# Refining a minibinder against a PqqD family protein

The starting design was a 93-residue minibinder directed at a PqqD family protein from a Gammaproteobacteria bacterium.

Target sequence: MYPKQRDGITIQAVGDEMVVLDQDNDQIHQLNATASLILSHCDGEQSELMIADELVRQFDIDQGAAISDVQNAIVQLRELALVH

Starting design: MSKLKDKRAYILPFAIALEFEDDADEFFELIDEYGDSESLSIFAKLFKEIAEKLGVEYDELKEFVKKKAKENGGSAREVVKRLVLLLAALEEQ

Structure prediction before any mutation:
């Protein structure tokens, strides 16, 4: 299941970071540059591997580390109800 | 090459104490004092970007946002919501 941003969140870029308003759950979240890139690619049409490839390109990190970081971030984003 | 520690994805909750116990005036005092901190720097950047797009001084924007937040409860949470929505509107043109 490809991760997809939940309808009803407001995402505002601030530099390379994001502030996310989840008014349905009355929550505000702060995402650093890496988490922001991951969330920005959660469109329901990209696998975690494809998102990890973007991390490798953007941040020049090891592919195995990128895959692990994306997997962990997606688990957290789902726990926070920011992605499906 | 690049280090995993330096590039890890990081999601922080909004500072809960600010949400329940601080009003708009206290929020801006914290931004003025601690806007370089990890937890508040994004809000200082958000405010600066809005002021630049509007072409207004910091104090002028601060007073406008405080007034708008107080019309709706006056909390630090309302300030952040107002700033986010304002920047989003400015970027859509």
């Amino acid at each position: 299941m490809y991760p997809k941003q939940r309808d009803g969140i407001t995402i505002q870029a601030v530099g390379d970071e994001m502030v996310v308003l989840d008014q349905d759950n009355d929550q505000i979240h702060q995402l650093n540059a890496t988490a922001s890139l991951i969330l920005s690619h959660c469109d329901g049409e990209q696998s975690e591997l494809m998102i990890a490839d973007e991390l490798v390109r953007q941040f020049d990190i090891d592919q195995g580390a990128a895959i692990s970081d994306v997997q962990n971030a997606i688990v957290q984003l789902r726990e926070l109800a920011l992605v499906h | 090459m690049s280090k995993l520690k330096d590039k890890r994805a990081y999601i922080l909750p909004f500072a809960i104490a600010l949400e329940f116990e601080d009003d708009a005036d206290e929020f801006f005092e914290l931004i003025d004092e601690y806007g370089d901190s990890e937890s508040l720097s994004i809000f200082a950047k958000l405010f600066k970007e809005i002021a630049e797009k509007l072409g207004v001084e910091y104090d002028e924007l601060k007073e406008f946002v405080k007034k708008k937040a107080k019309e709706n409860g006056g909390s630090a949470r309302e300030v952040v919501k107002r700033l986010v929505l304002l920047l989003a509107a400015l970027e859509e043109q």

The binder's first strand paired with the target backbone from Ile28 to Asn32, placing binder Ile11 against target Leu31, Gln76, Leu77 and Leu80. Its second and fourth helices covered the target's sheet around Val14, Val19, Leu21 and Ile28, with salt bridges to target Asp26.

All structures and binding effects described here were predicted by computer, not measured. Each variant mutated the binder and was compared with the best design so far.

## Variant 1

Phe43Val, Glu49Gly and Val84Tyr came first. Phe43 had rested on target Val19, and Val84 on target Gln12, Val19 and Leu21, while Glu49 only grazed the target.

The combination was predicted to be severely damaging, and no reliable binding pose emerged. Lost packing at 43, crowding at 84 or a helix loosened by glycine could each have contributed.

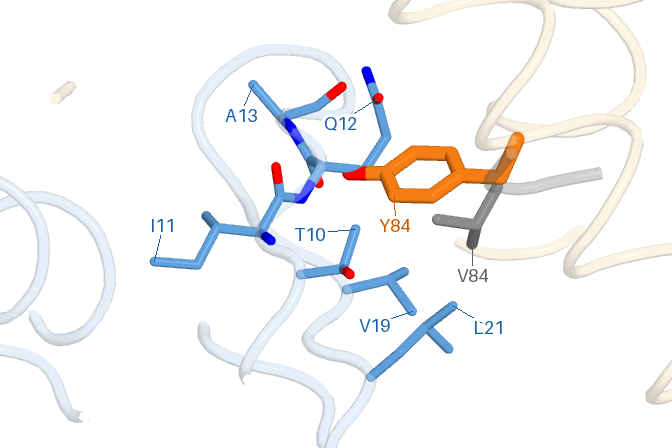
Val84Tyr overlaid on the earlier pose near target Gln12, Val19 and Leu21, with the old side chain gray, the new one orange and target residues blue. The close-ups each come from a single predicted structure, whose polar contacts are dashed; only those that persist from model to model count as bonds in the text.

## Variant 2

This variant combined Ala9Pro, Arg77Lys and Leu85Phe. Ala9 had touched target Thr34, Ala35 and Asp69; Arg77 had engaged target Asp26 and Ile28; Leu85 had leaned on target Leu21.

It was superior by the score, and the mutations were kept. Pro9 additionally reached target Ile38 and Ala73, while Lys77 and Phe85 retained their predecessors' partners. Proline may have filled space and stiffened the loop, though its contribution was not isolated.

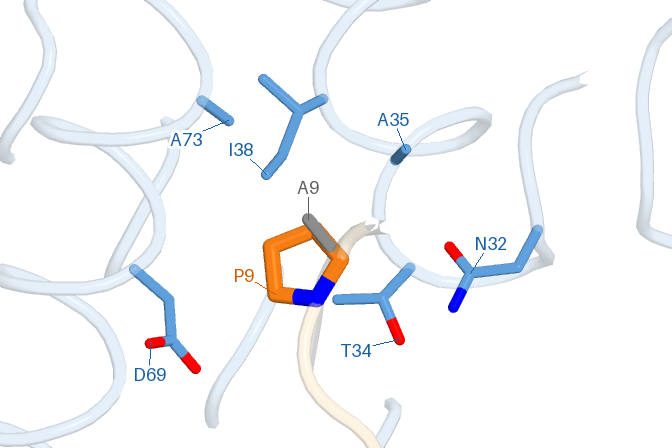
Ala9Pro beside target Thr34, Ala35, Ile38, Asp69 and Ala73.

## Variant 3

Lys77Ser shortened a residue that had packed against target Ile28 and formed a salt bridge and backbone hydrogen bond with target Asp26.

The change was predicted to be highly damaging. Ser77 made no lasting contact, probably because it was too short to reach either partner.

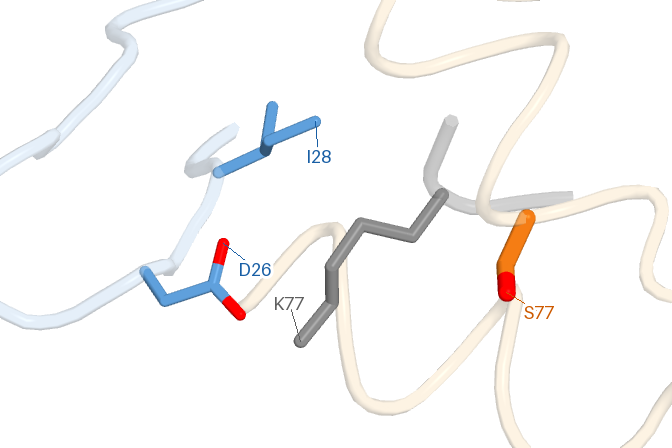
Lys77Ser near target Asp26 and Ile28.

## Variant 4

Lys3Asp, Leu12Tyr and Pro13Glu were introduced together. Lys3 had no stable partner, Leu12 had paired and packed with target Gln30, and Pro13 had brushed target Ile28 and His29.

The result was far inferior by the score and could not be placed confidently. Altering adjacent strand residues may have upset the backbone pairing.

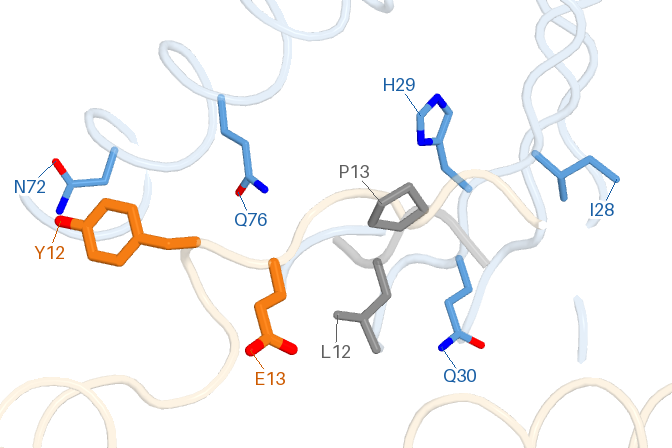
Leu12Tyr and Pro13Glu overlaid on the earlier pose near target Ile28, His29 and Gln30.

## Variant 5

Next came Asp6Tyr, Lys77Gln, Leu87Gln and Ala88Gly. Asp6 had lacked a steady contact, Lys77 had held target Asp26 and Ile28, and Leu87 had touched target Gln12, which Ala88 skimmed.

This set was predicted to be advantageous and was carried forward. Tyr6 packed against target Thr34, Phe59 and Ile61 and hydrogen-bonded to target Asp69. Binder Lys3 and Leu4 gained hydrogen bonds to the backbone of target Val56 and Gln58, respectively. Gln77 kept its partners without the salt bridge, and contacts at 87 and 88 were unchanged. The better-anchored N-terminal loop may explain the gain.

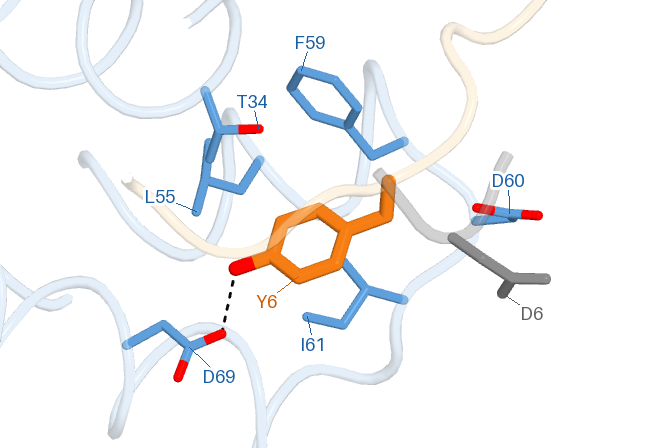
Asp6Tyr near target Thr34, Phe59, Ile61 and Asp69, with the old binder overlaid on the new pose.

## Variant 6

Ile11Ser, Leu46Tyr and Phe85Met altered hydrophobic contacts. Ile11 had nestled among target Leu31, Gln76, Leu77 and Leu80, Leu46 against target Val14, and Phe85 against target Leu21.

Predicted damage was large, with no dependable pose. A small polar serine would suit the leucine-rich pocket poorly, although the other mutations could share responsibility.

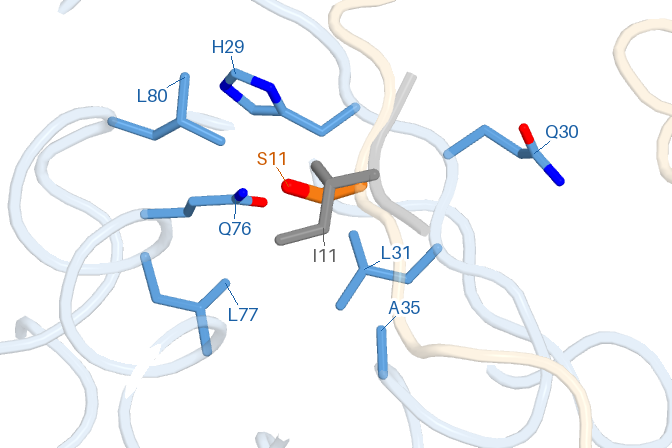
Ile11Ser near target Leu31, Gln76, Leu77 and Leu80.

## Variant 7

Val80Ile slightly enlarged a side chain lying against target Ile28.

By the score it was superior, and it became the best design so far. Ile80 touched the same partner, so no new contact explained the gain; the extra carbon perhaps made a snugger hydrophobic fit.

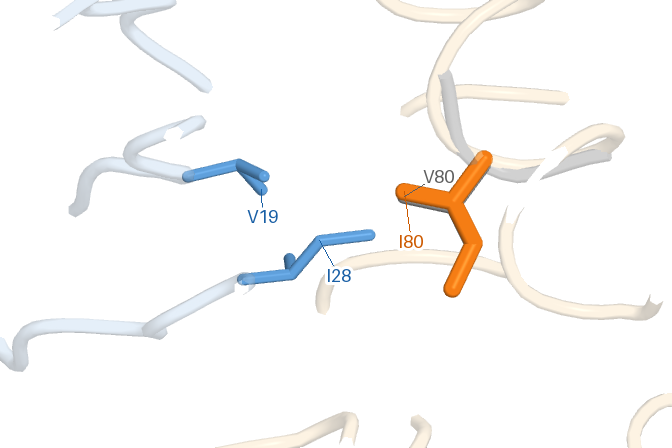
Val80Ile beside target Val19 and Ile28.

## Variant 8

Pro13Thr accompanied Ile42Val and Phe43Tyr. Pro13 had sat at the interface's fringe, Ile42 against target Val14, Glu17, Met18, Val19 and Gln30, and Phe43 against target Val19 and Ile28.

The variant proved much inferior by the score, and its placement was uncertain. Packing against the target's sheet may have suffered, but this variant could not separate the mutations.

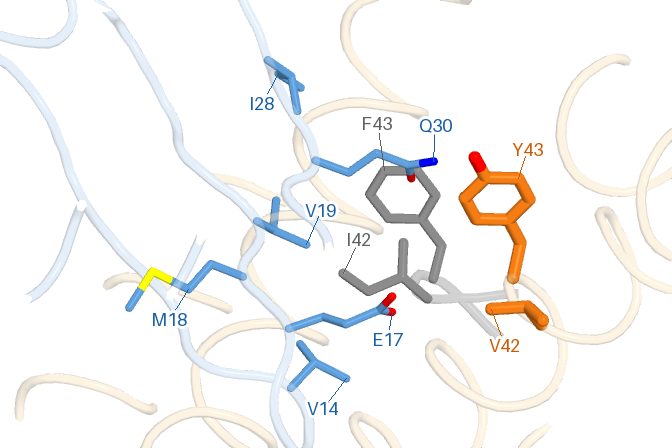
Ile42Val and Phe43Tyr overlaid on the earlier pose near target Val14, Val19, Ile28 and Gln30.

## Variant 9

Leu4Glu and Ser39Ile were combined with the reversions Gln77Lys and Gln87Leu. Leu4 had paired with the backbone of target Gln58 and Asp60 and packed against target Phe59. Ser39 had hydrogen-bonded to target Gln30, Gln77 had engaged target Asp26 and Ile28, and Gln87 had touched target Gln12.

Together they were predicted to be strongly damaging. Lys77 restored the salt bridge and Leu87 kept its contact, but Glu4 and neighboring Lys3 disengaged, and Ile39 lost the hydrogen bond. Those losses probably outweighed the recovered charge pair.

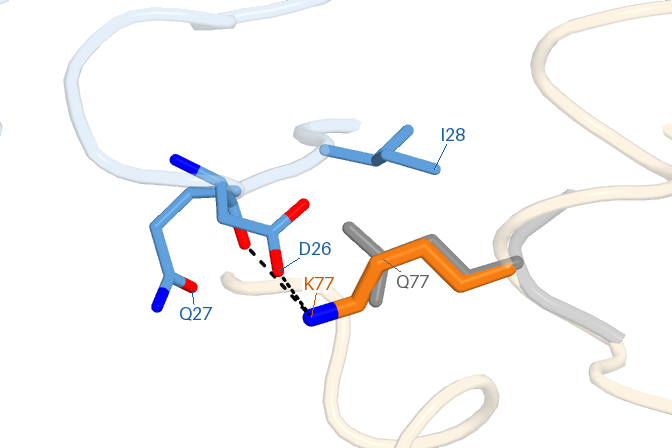
Gln77Lys beside target Asp26, Gln27 and Ile28.

## Variant 10

Ile42Trp put a large ring system where isoleucine had met target Val14, Glu17, Met18, Val19 and Gln30.

The score rated it far inferior, and no convincing pose remained. Tryptophan was probably too bulky for this closely surrounded site.

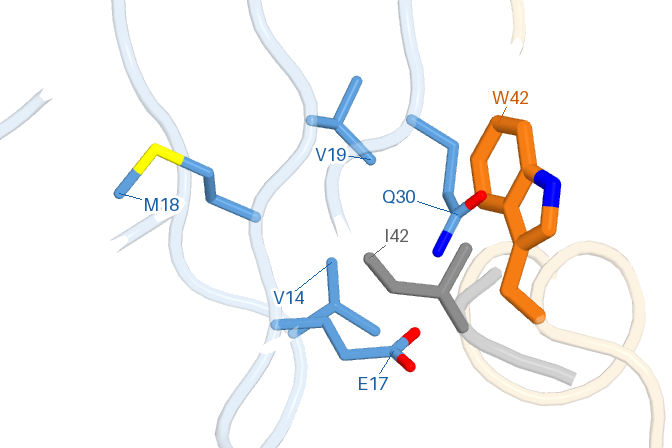
Ile42Trp near target Val14, Glu17, Met18, Val19 and Gln30.

## Variant 11

Gly88Gln added a side chain in the fourth helix, where the backbone had hydrogen-bonded to target Gln12.

The mutation was predicted to be advantageous and was retained. Gln88 hydrogen-bonded to the backbone of target Ile11. Its long amide plausibly suited that strand's polar backbone, and glutamine also favors helices more than glycine does.

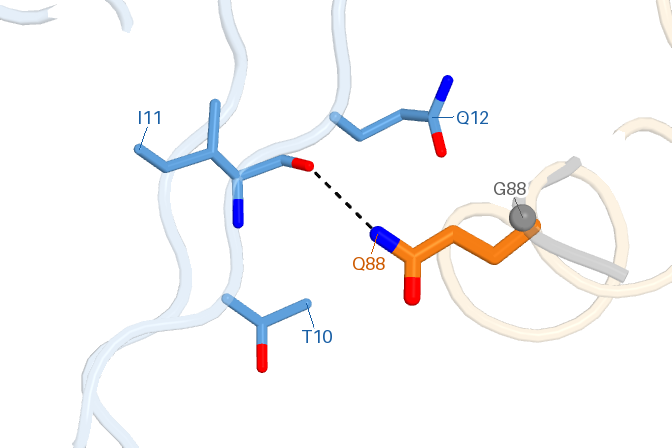
Gly88Gln beside target Thr10, Ile11 and Gln12.

## Variant 12

Ile42Val, now alone, trimmed a carbon from the residue contacting target Val14, Glu17, Met18, Val19 and Gln30.

A heavily damaging effect was predicted. Val42 no longer reached target Glu17 or Met18. Alongside the tryptophan result, this suggested a tight size requirement, and it may account for variant 8.

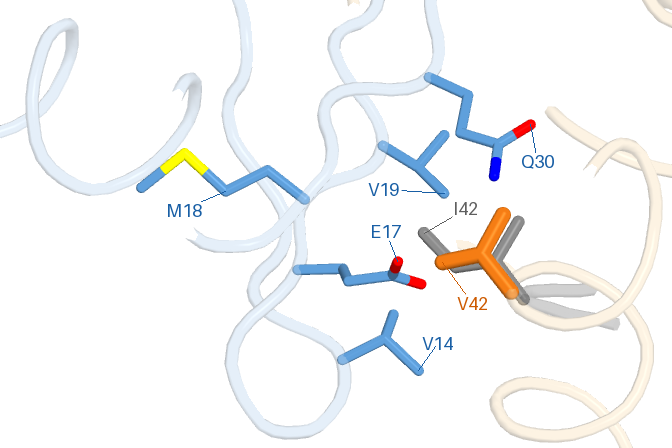
Ile42Val near target Val14, Glu17, Met18, Val19 and Gln30.

## Variant 13

This variant carried Tyr10Trp, Lys45Pro, Ile80Leu and Lys81Arg. Tyr10 had paired with target Asn32, Lys45 had touched target Val14, and Ile80 target Ile28. Lys81 had packed against target Leu21 and salt-bridged to target Asp26.

It was greatly inferior by the score, without a trustworthy pose. Proline within the second helix was a plausible cause, since it cannot donate a backbone hydrogen bond, but it was not tested alone.

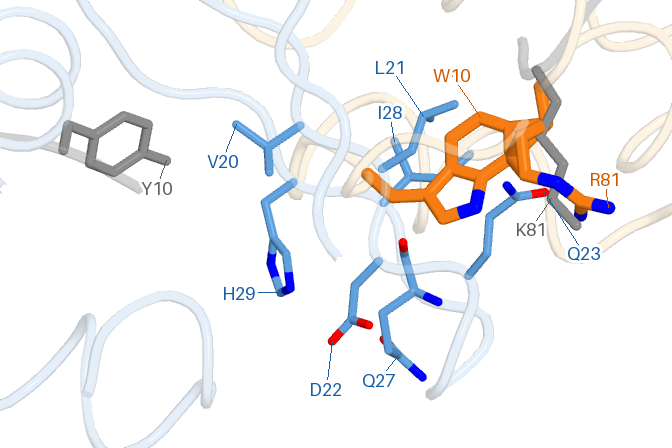
Tyr10Trp and Lys81Arg overlaid on the earlier pose, with target Leu21, Ile28 and His29 among the residues drawn.

## Variant 14

Met1Asn and Leu18Pro changed loop residues without steady target contacts, while Phe43Tyr changed a ring resting on target Val19 and Gln30.

The trio was superior by the score and became the best design so far. Tyr43 kept only the contact with target Val19, and Asn1 and Pro18 stayed clear of the target. The contacts left the gain unexplained.

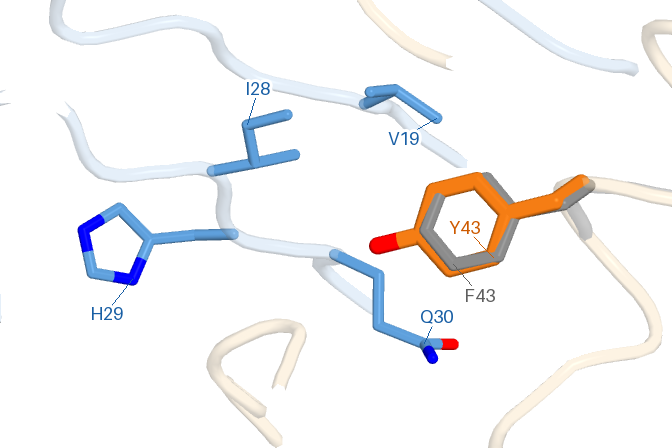
Phe43Tyr near target Val19, Ile28, His29 and Gln30.

## Variant 15

Lys3Gln, Glu38Tyr and Lys45Leu followed. Lys3 had hydrogen-bonded to the backbone of target Val56 and lain along target Gln58, Phe59 and Asp60. Glu38 had grazed target Gln30, and Lys45 had touched target Val14.

They were predicted to be very damaging, leaving the pose unresolved. Losing both lysines may have weakened attraction to this acidic target.

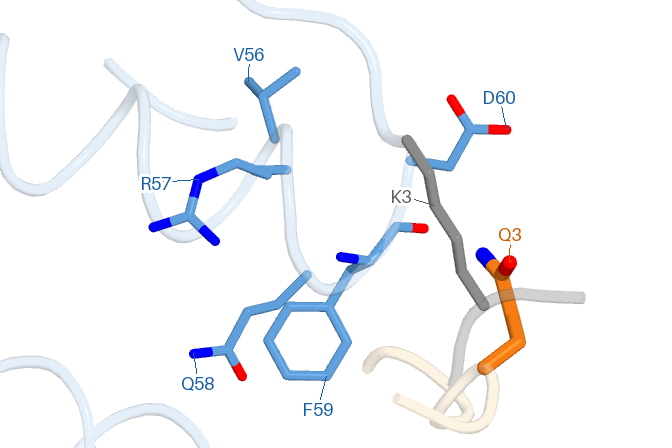
Lys3Gln near target Val56, Gln58, Phe59 and Asp60.

## Variant 16

Tyr6Asn removed the ring that had packed against target Thr34, Phe59 and Ile61 and hydrogen-bonded to target Asp69.

The change was predicted to be tolerated, scoring about the same, and Tyr6 stayed. Asn6 made a backbone hydrogen bond to target Thr34, and binder Lys7 picked up target Ile61, while Lys3 lost contacts. The loop apparently could compensate, so tyrosine seemed dispensable despite its extensive packing.

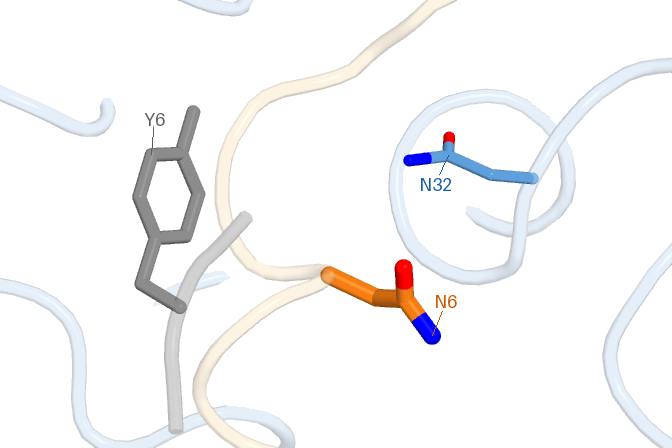
Tyr6Asn with target Asn32, the old binder overlaid on the new pose.

## Variant 17

Tyr6Phe, Tyr10Phe, Glu49Arg and Glu91Met were made together. Tyr6, Tyr10 and Glu91 had hydrogen-bonded to target Asp69, Asn32 and Gln12, respectively, Tyr10 through its backbone. Glu49 had skimmed target Val14 and Gly15.

The variant was far inferior by the score. Both phenylalanines kept their packing and Arg49 settled against target Val14, but the hydrogen bonds from 6 and 91 disappeared. Since Asn6 had been tolerated, the loss at 91 may have mattered more, though no mutation was isolated.

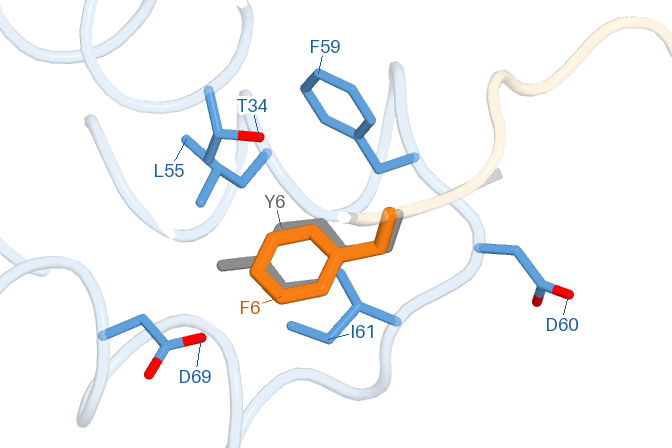
Tyr6Phe near target Thr34, Phe59, Ile61 and Asp69.

## What the predictions favor

Variant 14 was the best overall, far superior to the start by the score and with a confidently predicted interface. It carried Met1Asn, Asp6Tyr, Ala9Pro, Leu18Pro, Phe43Tyr, Arg77Gln, Val80Ile, Leu85Phe, Leu87Gln and Ala88Gln.

Final design: NSKLKYKRPYILPFAIAPEFEDDADEFFELIDEYGDSESLSIYAKLFKEIAEKLGVEYDELKEFVKKKAKENGGSAQEVIKRLVFLQQALEEQ

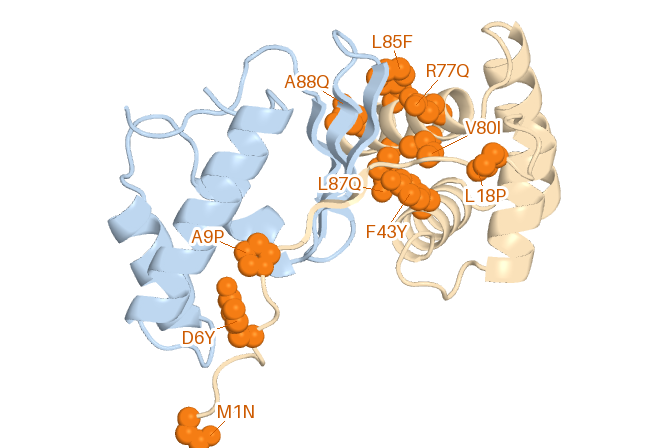
The final complex, with the target pale blue, the binder pale orange and side chains differing from the start as orange spheres.

The predictions favored a binder that paired Tyr10, Leu12 and Phe14 with the target's strand, seated hydrophobic Ile11 against target Leu31 and Leu77, and covered the sheet with closely fitted side chains. The clearest preferences came from single mutations: isoleucine at 42, isoleucine over valine at 80, and glutamine over glycine at 88. Position 77 needed a long side chain reaching toward target Asp26 and Ile28, but apparently no charge.

Support from combined mutations was less direct. It favored Pro9, Lys3 and Leu4 along the target's Val56–Asp60 segment, aromatic 43 and compact Val84 over target Val19, and polar Glu91 beside target Gln12. Position 6 accepted tyrosine or asparagine.

The predictions argued most clearly against valine or tryptophan at 42 and serine at 77, and more tentatively against a small polar residue at 11, an acid at 4 or proline inside the second helix.